# Designing a nanobody against Arabidopsis SSL2

The target is STRICTOSIDINE SYNTHASE-LIKE 2 (SSL2) from Arabidopsis thaliana.

Target sequence: EGPKHGGESMLTVQIPDFRLIPTTGALGPESFVFDFFGDGPYTGLSDGRIVKWLANESRWIDFAVTTSAREGCEGPHEHQRTEHVCGRPLGLAFDKSTGDLYIADAYMGLLKVGPTGGVATQVLPRELNEALRFTNSLDINPRTGVVYFTDSSSVYQRRNYIGAMMSGDKTGRLMKYDNTKQVTTLLSNLAFVNGVALSQNGDYLLVVETAMCRILRYWLNETSVKSQSHDNYEIFAEGLPGFPDNIKRSPRGGFWVGLNTKHSKLTKFAMSNAWLGRAALGLPVDWMKVHSVWARYNGNGMAVRLSEDSGVILEVFEGKNENKWISISEVEEKDGTLWVGSVNTPFAGMYKI

Starting nanobody sequence: QVQLVETGGGLVQPGGSLRLSCTASGFTFDDYAMNWVRQAPGKGLEWLSGISGNSGSISYADSVKGRFTISRDNAKNTLYLQMNSLQPDDTAVYFCAKDSYYDFWTGYLDYWGQGTQVTVSS

In silico complex, binder last:
Amino acid sequence: EGPKHGGESMLTVQIPDFRLIPTTGALGPESFVFDFFGDGPYTGLSDGRIVKWLANESRWIDFAVTTSAREGCEGPHEHQRTEHVCGRPLGLAFDKSTGDLYIADAYMGLLKVGPTGGVATQVLPRELNEALRFTNSLDINPRTGVVYFTDSSSVYQRRNYIGAMMSGDKTGRLMKYDNTKQVTTLLSNLAFVNGVALSQNGDYLLVVETAMCRILRYWLNETSVKSQSHDNYEIFAEGLPGFPDNIKRSPRGGFWVGLNTKHSKLTKFAMSNAWLGRAALGLPVDWMKVHSVWARYNGNGMAVRLSEDSGVILEVFEGKNENKWISISEVEEKDGTLWVGSVNTPFAGMYKI
Amino acid sequence: QVQLVETGGGLVQPGGSLRLSCTASGFTFDDYAMNWVRQAPGKGLEWLSGISGNSGSISYADSVKGRFTISRDNAKNTLYLQMNSLQPDDTAVYFCAKDSYYDFWTGYLDYWGQGTQVTVSS
Repeated sequence: EGPKHGGESMLTVQIPDFRLIPTTGALGPESFVFDFFGDGPYTGLSDGRIVKWLANESRWIDFAVTTSAREGCEGPHEHQRTEHVCGRPLGLAFDKSTGDLYIADAYMGLLKVGPTGGVATQVLPRELNEALRFTNSLDINPRTGVVYFTDSSSVYQRRNYIGAMMSGDKTGRLMKYDNTKQVTTLLSNLAFVNGVALSQNGDYLLVVETAMCRILRYWLNETSVKSQSHDNYEIFAEGLPGFPDNIKRSPRGGFWVGLNTKHSKLTKFAMSNAWLGRAALGLPVDWMKVHSVWARYNGNGMAVRLSEDSGVILEVFEGKNENKWISISEVEEKDGTLWVGSVNTPFAGMYKI
Repeated sequence: QVQLVETGGGLVQPGGSLRLSCTASGFTFDDYAMNWVRQAPGKGLEWLSGISGNSGSISYADSVKGRFTISRDNAKNTLYLQMNSLQPDDTAVYFCAKDSYYDFWTGYLDYWGQGTQVTVSS
């Protein structure tokens, strides 16, 4: 049904002052981060570039690329067909102590680049990094430097994401990387795991399961000498009005969650009958193309801000007419401004609240 | 209006020490974390250290850990940076910066001083 009501009033955000900011030469500014000096935002694009917004000059500058092989990556063409060669940076986070930007690139794995930009390099040993099939999101504890990141599927790469949505795939993982140079799996068997956000005090993570339309809370516990891991989680929010993507902490409290599209009668039917998705994947049909056409016609992106305590919806962002979004991946809030992203638009949104 | 004034810079020989001070006004000093940032000639900004409002949390960039010590005196509205074992690549303008939040972990730097020059040369 609609959003849950948690005792505080739910408001539709009215945004009288907004601006759509073109991302010249590429699509999909789907996530945003500001550096610790307050500059940016930085965002990853469909051609493997990471660009930085210069507010005083009202333009993007190139900051980094996720692969050194750039021939054929930039310029007009179907970037979706080249992402696996050129890279597709999806998640971004800064490490405060070094100024390094960490990058979850869908195809190139977990990467980093120094504060002056350039060509990003692998963080993990080659074998471990190559095991990441669909690196999606990350967050970093600024106090400890621990990197938390997600691999949406060990079976389906981003270019085949509809399989991850429809097949019943549960190979998604939430992992951490710390100063011991080891990767530890915190949660496994996740269904299209997507965004991850650390709580303000560092005592839990929120983790998005896109295919289940829910968000889990994973409590961070002391690690034993044996490095034992256990599933210590609860459902934080469920029954969301759309398919959740990225999650980001709001400076006003709570968390913004991008919802790629609202549920429709068709999607609600499909979710209630999971066997249909499995059966449909057995048909000789290009489901990626079918979904692409469907989303263009029926896309209805929105975002919600959830209460930190209860997970109930406090605010809804949803535009109309020229302010309508076919899909929303993320809202990043800073200084009374909402930066709104999507996987497929040639622009970012900047909304003053 | 928030004001931050840095003092204590100057010329020093390699291996030497300097102590920087930053006097704050225009806000409740102990409600906010404070930071030191530097900018070497022709280089970008480099965050060096942060300290929470009550000095309960302190952190350093790897490049200065063990050589620099941040402290604050909330009664005097003053932030300090003790810099030891200075090297030529520590030559930079050093800025005092107010955090937007009590703890420096998740905030950003909203107000800056004009900076003080530190030059390390033989």

All structures and binding outcomes here are computed predictions, not measurements.

## 1. Asp99Glu/Thr106Ser

What does Asp99Glu/Thr106Ser, in the binder's CDR3 loop, do to the interaction? Nothing notable is predicted. Lengthening an acid and removing a methyl group changes little chemically, and neither the starting design nor this variant can be placed reliably on the target. The starting design stays.

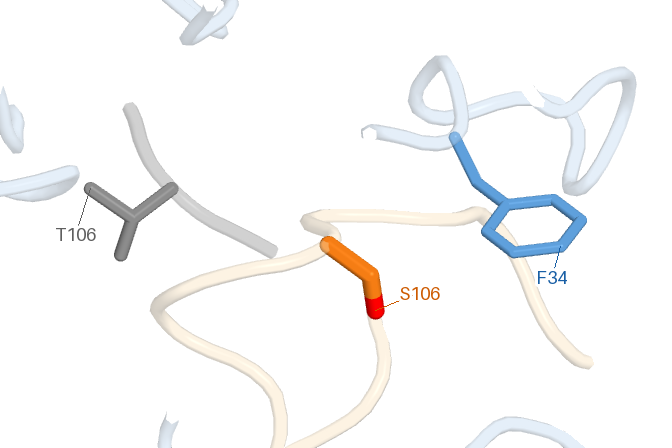
Thr106Ser near target Phe34, with the old binder overlaid on the new pose, the old side chain gray, the new one orange and the target blue. Dashes in these pictures mark polar contacts in a single prediction; the text follows the consensus of the predictions, so the two can differ.

## 2. Asn35Ser/Thr106Ser

How well does the nanobody bind after Asn35Ser/Thr106Ser? Probably as poorly as before. Trimming polar side chains in CDR1 and CDR3 yields no convincing binding arrangement, and both substitutions are dropped.

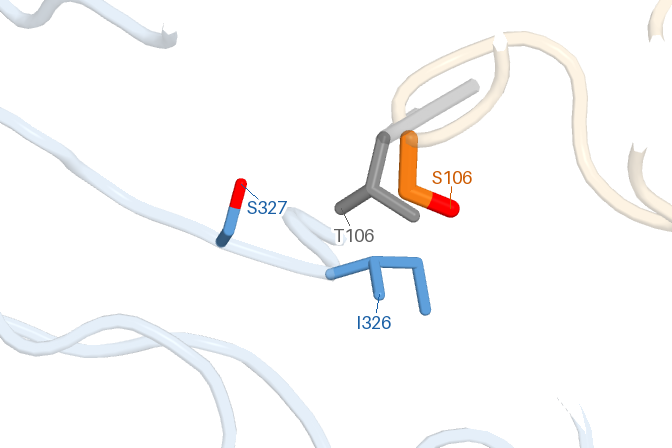
Thr106Ser near target Ile326 and Ser327, with the old binder overlaid on the new pose.

## 3. Ser55Gly/Ser57Glu/Ile58Thr/Thr106Ser

What happens to affinity when Ser55Gly/Ser57Glu/Ile58Thr in CDR2 accompanies Thr106Ser? Predicted affinity stays equally poor. Added flexibility, charge and polarity leave the binder's placement uncertain, so nothing is kept.

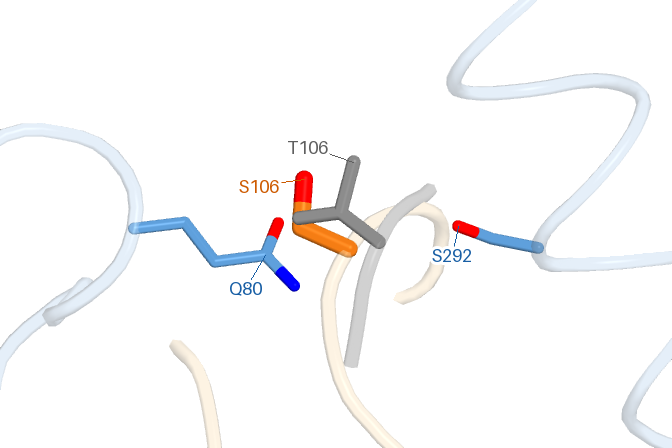
Thr106Ser near target Gln80 and Ser292, with the old binder overlaid on the new pose.

## 4. Trp105Tyr/Thr106Ser

Is Trp105Tyr/Thr106Ser beneficial, detrimental or neutral? Neutral, by prediction. With two neighboring CDR3 side chains made smaller, the binder still finds no definite site. The starting design remains the best so far.

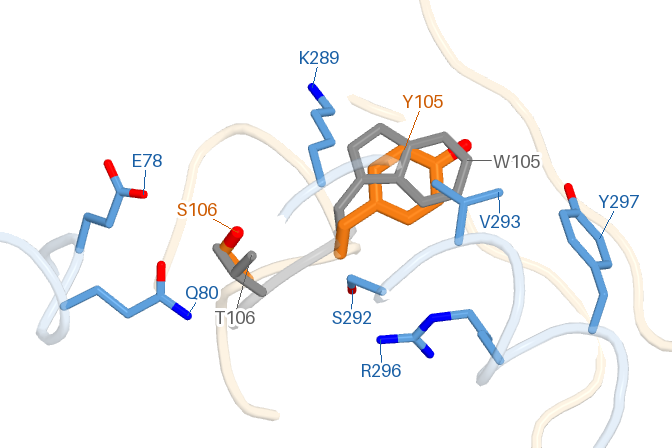
Trp105Tyr/Thr106Ser near target Glu78, Gln80, Lys289, Arg296 and Tyr297, with the old binder overlaid on the new pose.

## 5. Ile58Thr/Phe104Thr/Thr106Trp/Leu109Met

Is Ile58Thr/Phe104Thr/Thr106Trp/Leu109Met an improvement or a regression? A large predicted improvement. A defined interface appears where there was none.

In CDR3, the binder's Trp106 lies against target Pro142, Leu198, Gln200 and Arg249, and hydrogen-bonds to the Gln200 backbone. An indole suits such a site, offering a broad face to nonpolar atoms and an NH for hydrogen bonding. Binder Met109 nestles against target Phe36 and Phe37 and makes a backbone-to-backbone hydrogen bond with Phe36. Binder Thr104 only grazes target Gln200, while Thr58 in CDR2 makes no consistent contact.

Trp106 and Met109 look like the main contributors, but this round cannot separate the four substitutions. All are carried forward.

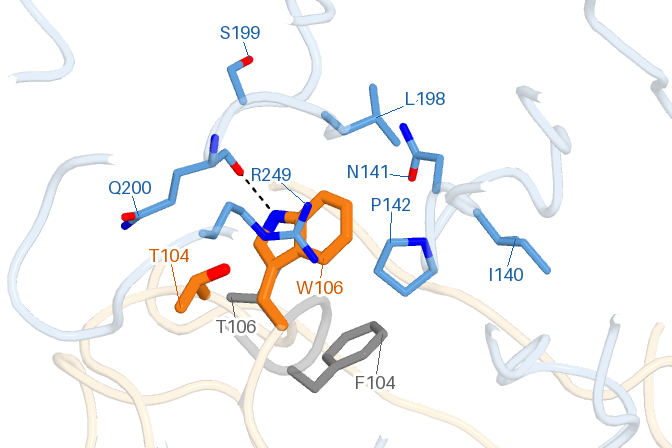
Thr106Trp and Phe104Thr with target residues including Pro142, Leu198, Gln200 and Arg249.

## 6. Tyr108Asn

What does Tyr108Asn, in CDR3, do to the interaction? It is predicted to loosen it greatly. The binder's Tyr108 rests against target Phe37, Gly38, Lys334 and Asp335, and hydrogen-bonds to Asp335. With asparagine, the binder no longer docks reliably, probably because the short amide offers neither the ring's surface nor its reach. Tyr108 stays.

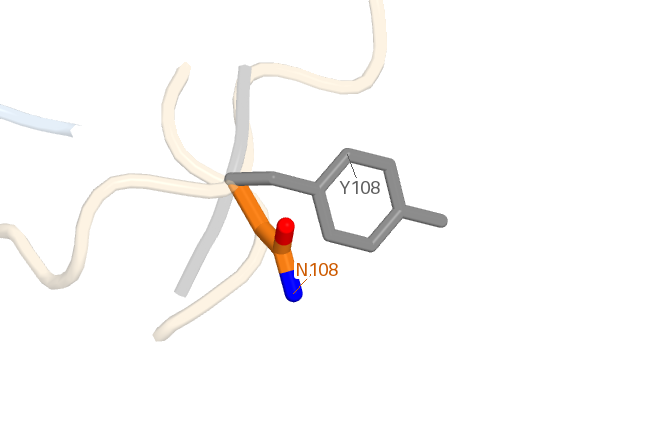
Tyr108Asn, with the old binder overlaid on the new pose and no target residue close enough to draw.

## 7. Tyr108Ser

How well does the nanobody bind after Tyr108Ser? Probably far less well than the best design so far. Serine keeps a hydroxyl, yet the defined interface again disappears. A hydroxyl alone seems insufficient without the ring that covers target Phe37 and carries it out to Asp335. Tyr108 is retained.

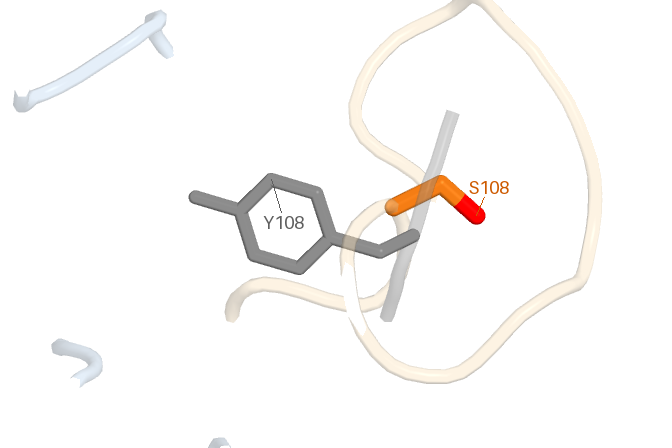
Tyr108Ser, with the old binder overlaid on the new pose and no target residue within drawing range.

## 8. Gly50Glu/Trp105Tyr

What happens to affinity with Gly50Glu/Trp105Tyr? It is predicted to rise. In CDR2, Gly50 has no lasting contact, whereas Glu50 forms a salt bridge with target Lys96. In CDR3, Tyr105 keeps tryptophan's contacts with target Pro142 and Arg143 and adds Asn201 and Gly202. The gain could come from the charge pair, the fit of the slimmer ring, or both. The two substitutions are kept.

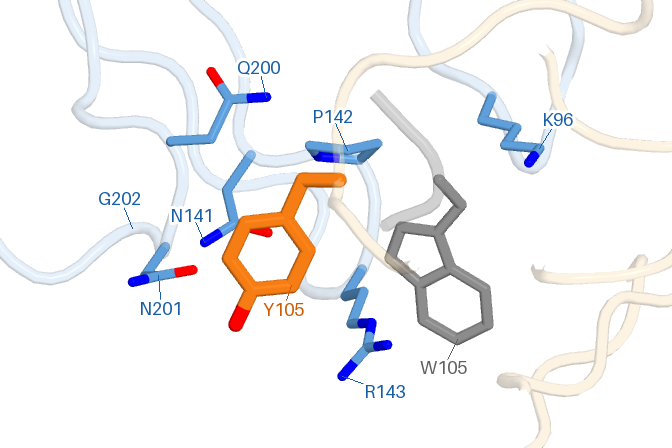
Trp105Tyr with target residues including Lys96, Pro142, Arg143, Asn201 and Gly202.

## 9. Thr7Ser/Ala61Pro/Tyr111Val

Would you call Thr7Ser/Ala61Pro/Tyr111Val beneficial, detrimental or neutral? The prediction is neutral. Framework Pro61 leans on target Ser97, which alanine only brushes. Framework position 7 and CDR3 position 111 make no stable contact before or after. Binder Ser57 gains a backbone hydrogen bond with target Arg143, and binder Trp106 reaches target Asn141, but these additions bring no evident benefit. The substitutions are set aside.

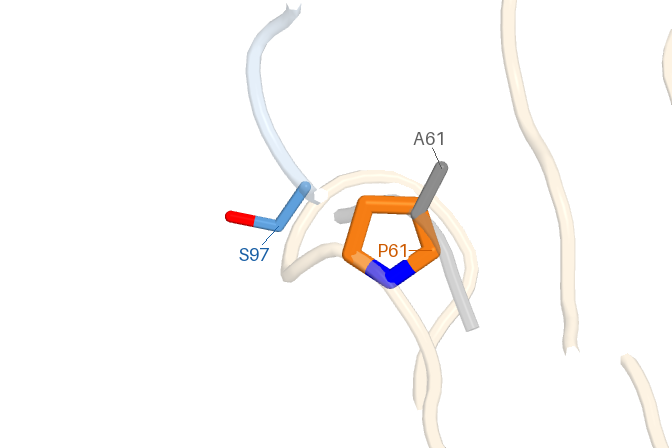
Ala61Pro beside target Ser97.

## 10. Ser59Tyr

Is Ser59Tyr an improvement or a regression over the best design so far? An improvement in predicted binding. Serine at this CDR2 position does not engage the target, while tyrosine lies against target Arg143. Aromatic rings pair well with arginine's flat, positively charged group, which plausibly explains the gain. A hydrogen bond from binder Asn35 to target Lys96 is lost along the way. Tyr59 is carried forward.

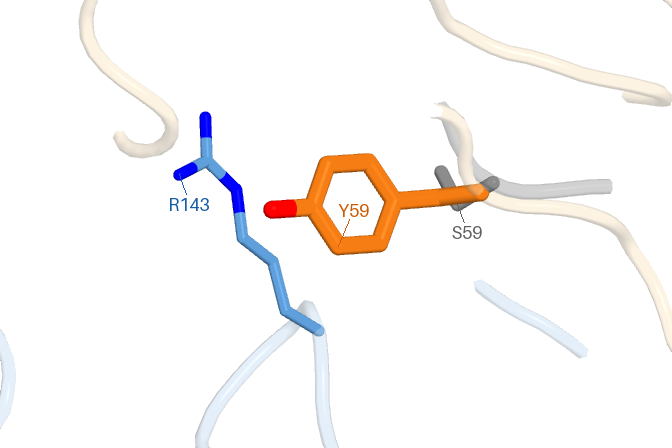
Ser59Tyr beside target Arg143.

## 11. Gln1Glu/Tyr105Phe

What does Gln1Glu/Tyr105Phe do to the interaction? Nothing notable; the modelled interaction holds. Framework position 1 stays out of the interface. Binder Phe105 loses tyrosine's hydrogen bonds to the backbone of target Asn201 and Gly202, but its ring contacts both, along with Asn141, Pro142 and Arg143. This suggests that the ring matters more than the hydroxyl. Neither substitution is adopted.

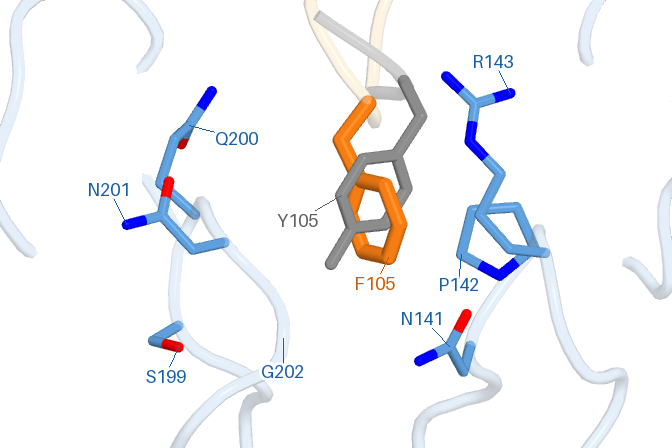
Tyr105Phe with target residues including Asn141, Pro142, Arg143, Asn201 and Gly202.

## 12. Gln1Glu

How well does the nanobody bind after Gln1Glu alone? Probably about as well as before. Neither residue at the binder's N-terminus engages the target, so the new charge has no partner there. Binder Tyr105 loses its hydrogen bond to the target's Gly202 backbone without apparent cost. Gln1 stays.

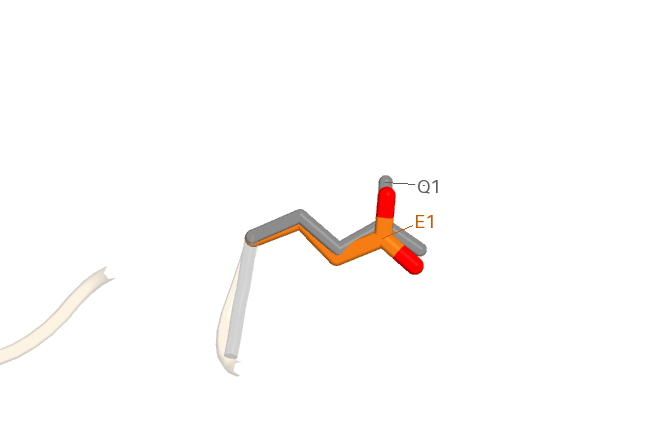
Gln1Glu, with no target residue near enough to show.

## 13. Trp106Thr

What happens to affinity when Trp106Thr restores the original CDR3 residue? Predicted affinity falls. Tryptophan spans target Pro142, Leu198, Gln200 and Arg249 and hydrogen-bonds to the backbone of Ser199 and Gln200. Threonine retains only the Arg249 contact.

Nearby, binder Tyr105 trades its hydrogen bonds for one to the target's Leu198 backbone, and binder Tyr108 loses touch with target Phe37. New contacts from binder Asn35 to target Lys96 and binder Thr104 to target Gln200 apparently do not compensate. This single substitution shows that Trp106 contributes in its own right, and the tryptophan stays.

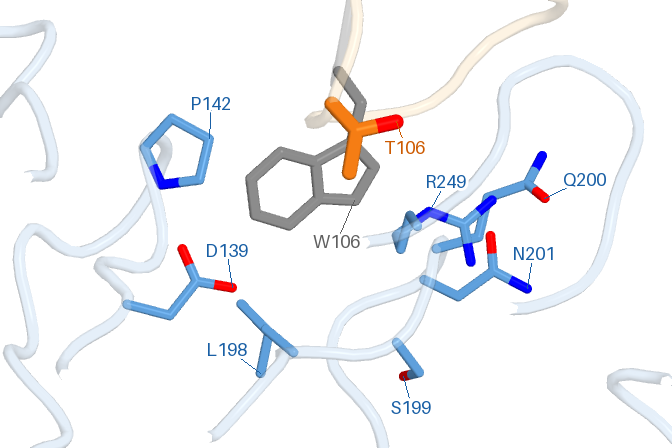
Trp106Thr with target residues including Pro142, Leu198, Ser199, Gln200 and Arg249.

## 14. Ala33Trp

Is Ala33Trp, in CDR1, beneficial, detrimental or neutral? Detrimental, by prediction. Unlike alanine, the tryptophan reaches target Arg143. Binder Glu50 also gains contact with target Lys96 and Arg143, and binder Asn35 hydrogen-bonds to that lysine. However, binder Tyr105 loses its hydrogen bond to target Gly202, and binder Tyr108 parts from target Phe37. The added bulk may disturb how CDR3 sits, though the contacts alone do not settle the cause. Ala33 stays.

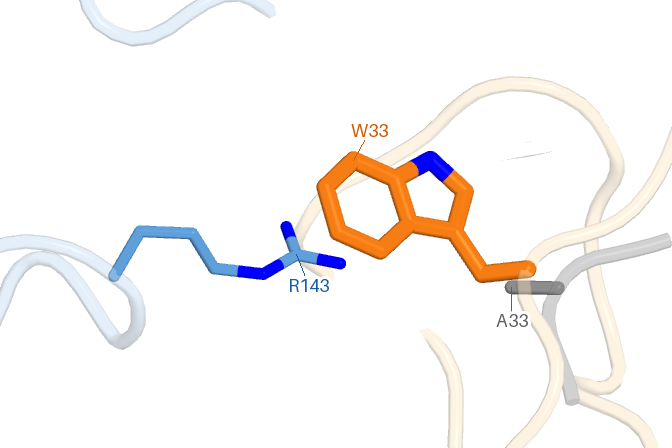
Ala33Trp beside target Arg143.

## 15. Ser55Gly/Asp89Glu/Thr104Ser

Is Ser55Gly/Asp89Glu/Thr104Ser an improvement or a regression? Neither; predicted binding is on par. CDR2 position 55 and framework position 89 remain outside the interface, and binder Ser104 skims target Arg143 and Gln200 as threonine does. Binder Tyr105 swaps its hydrogen bonds to the target backbone for one to Asn141 and settles against Gly202. Binder Tyr108 again loses contact with target Phe37, so that loss alone need not be costly. The substitutions are not kept.

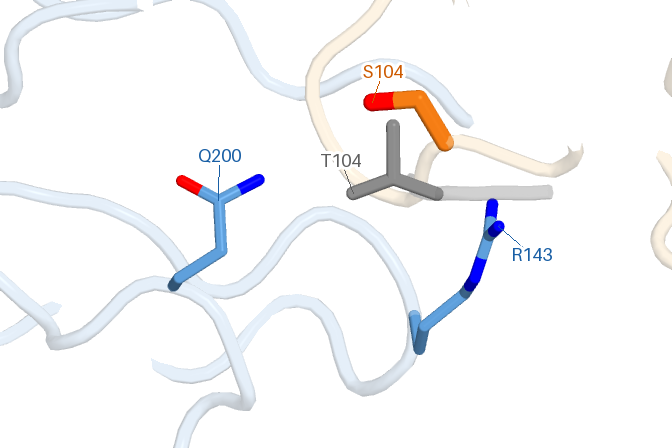
Thr104Ser beside target Arg143 and Gln200.

## What this target wants from a binder

The best design overall comes from round 10 and carries Gly50Glu/Ile58Thr/Ser59Tyr/Phe104Thr/Trp105Tyr/Thr106Trp/Leu109Met. It is predicted to bind far better than the start, with moderate confidence in its modelled interface.

Final sequence: QVQLVETGGGLVQPGGSLRLSCTASGFTFDDYAMNWVRQAPGKGLEWLSEISGNSGSTYYADSVKGRFTISRDNAKNTLYLQMNSLQPDDTAVYFCAKDSYYDTYWGYMDYWGQGTQVTVSS

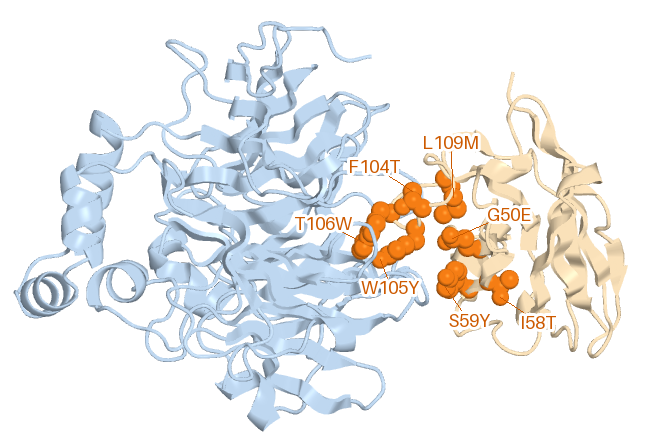
The whole final complex, with the target pale blue, the binder pale orange and side chains that differ from the start as orange spheres.

The predictions favor an aromatic CDR3 set against a site made mostly of target loops. The clearest evidence is for binder Tyr108, which bridges target Phe37 and Asp335, and binder Trp106, which covers target Pro142, Leu198, Gln200 and Arg249. At binder position 105, tyrosine and phenylalanine serve about equally.

The target's Phe37 also draws hydrophobic partners in binder Met109 and framework Val37, Leu45, Trp47 and Trp112, although none is tested alone. For the target's basic Lys96 and Arg143, the predictions favor a design with glutamate at binder position 50, which forms salt bridges with both in the final model, and tyrosine at 59 against the arginine.

They disfavor small polar residues at binder positions 106 and 108, and tryptophan at 33 despite its added contacts. The substitutions tried away from the interface, such as those at binder positions 1, 7 and 89, offer no predicted gain.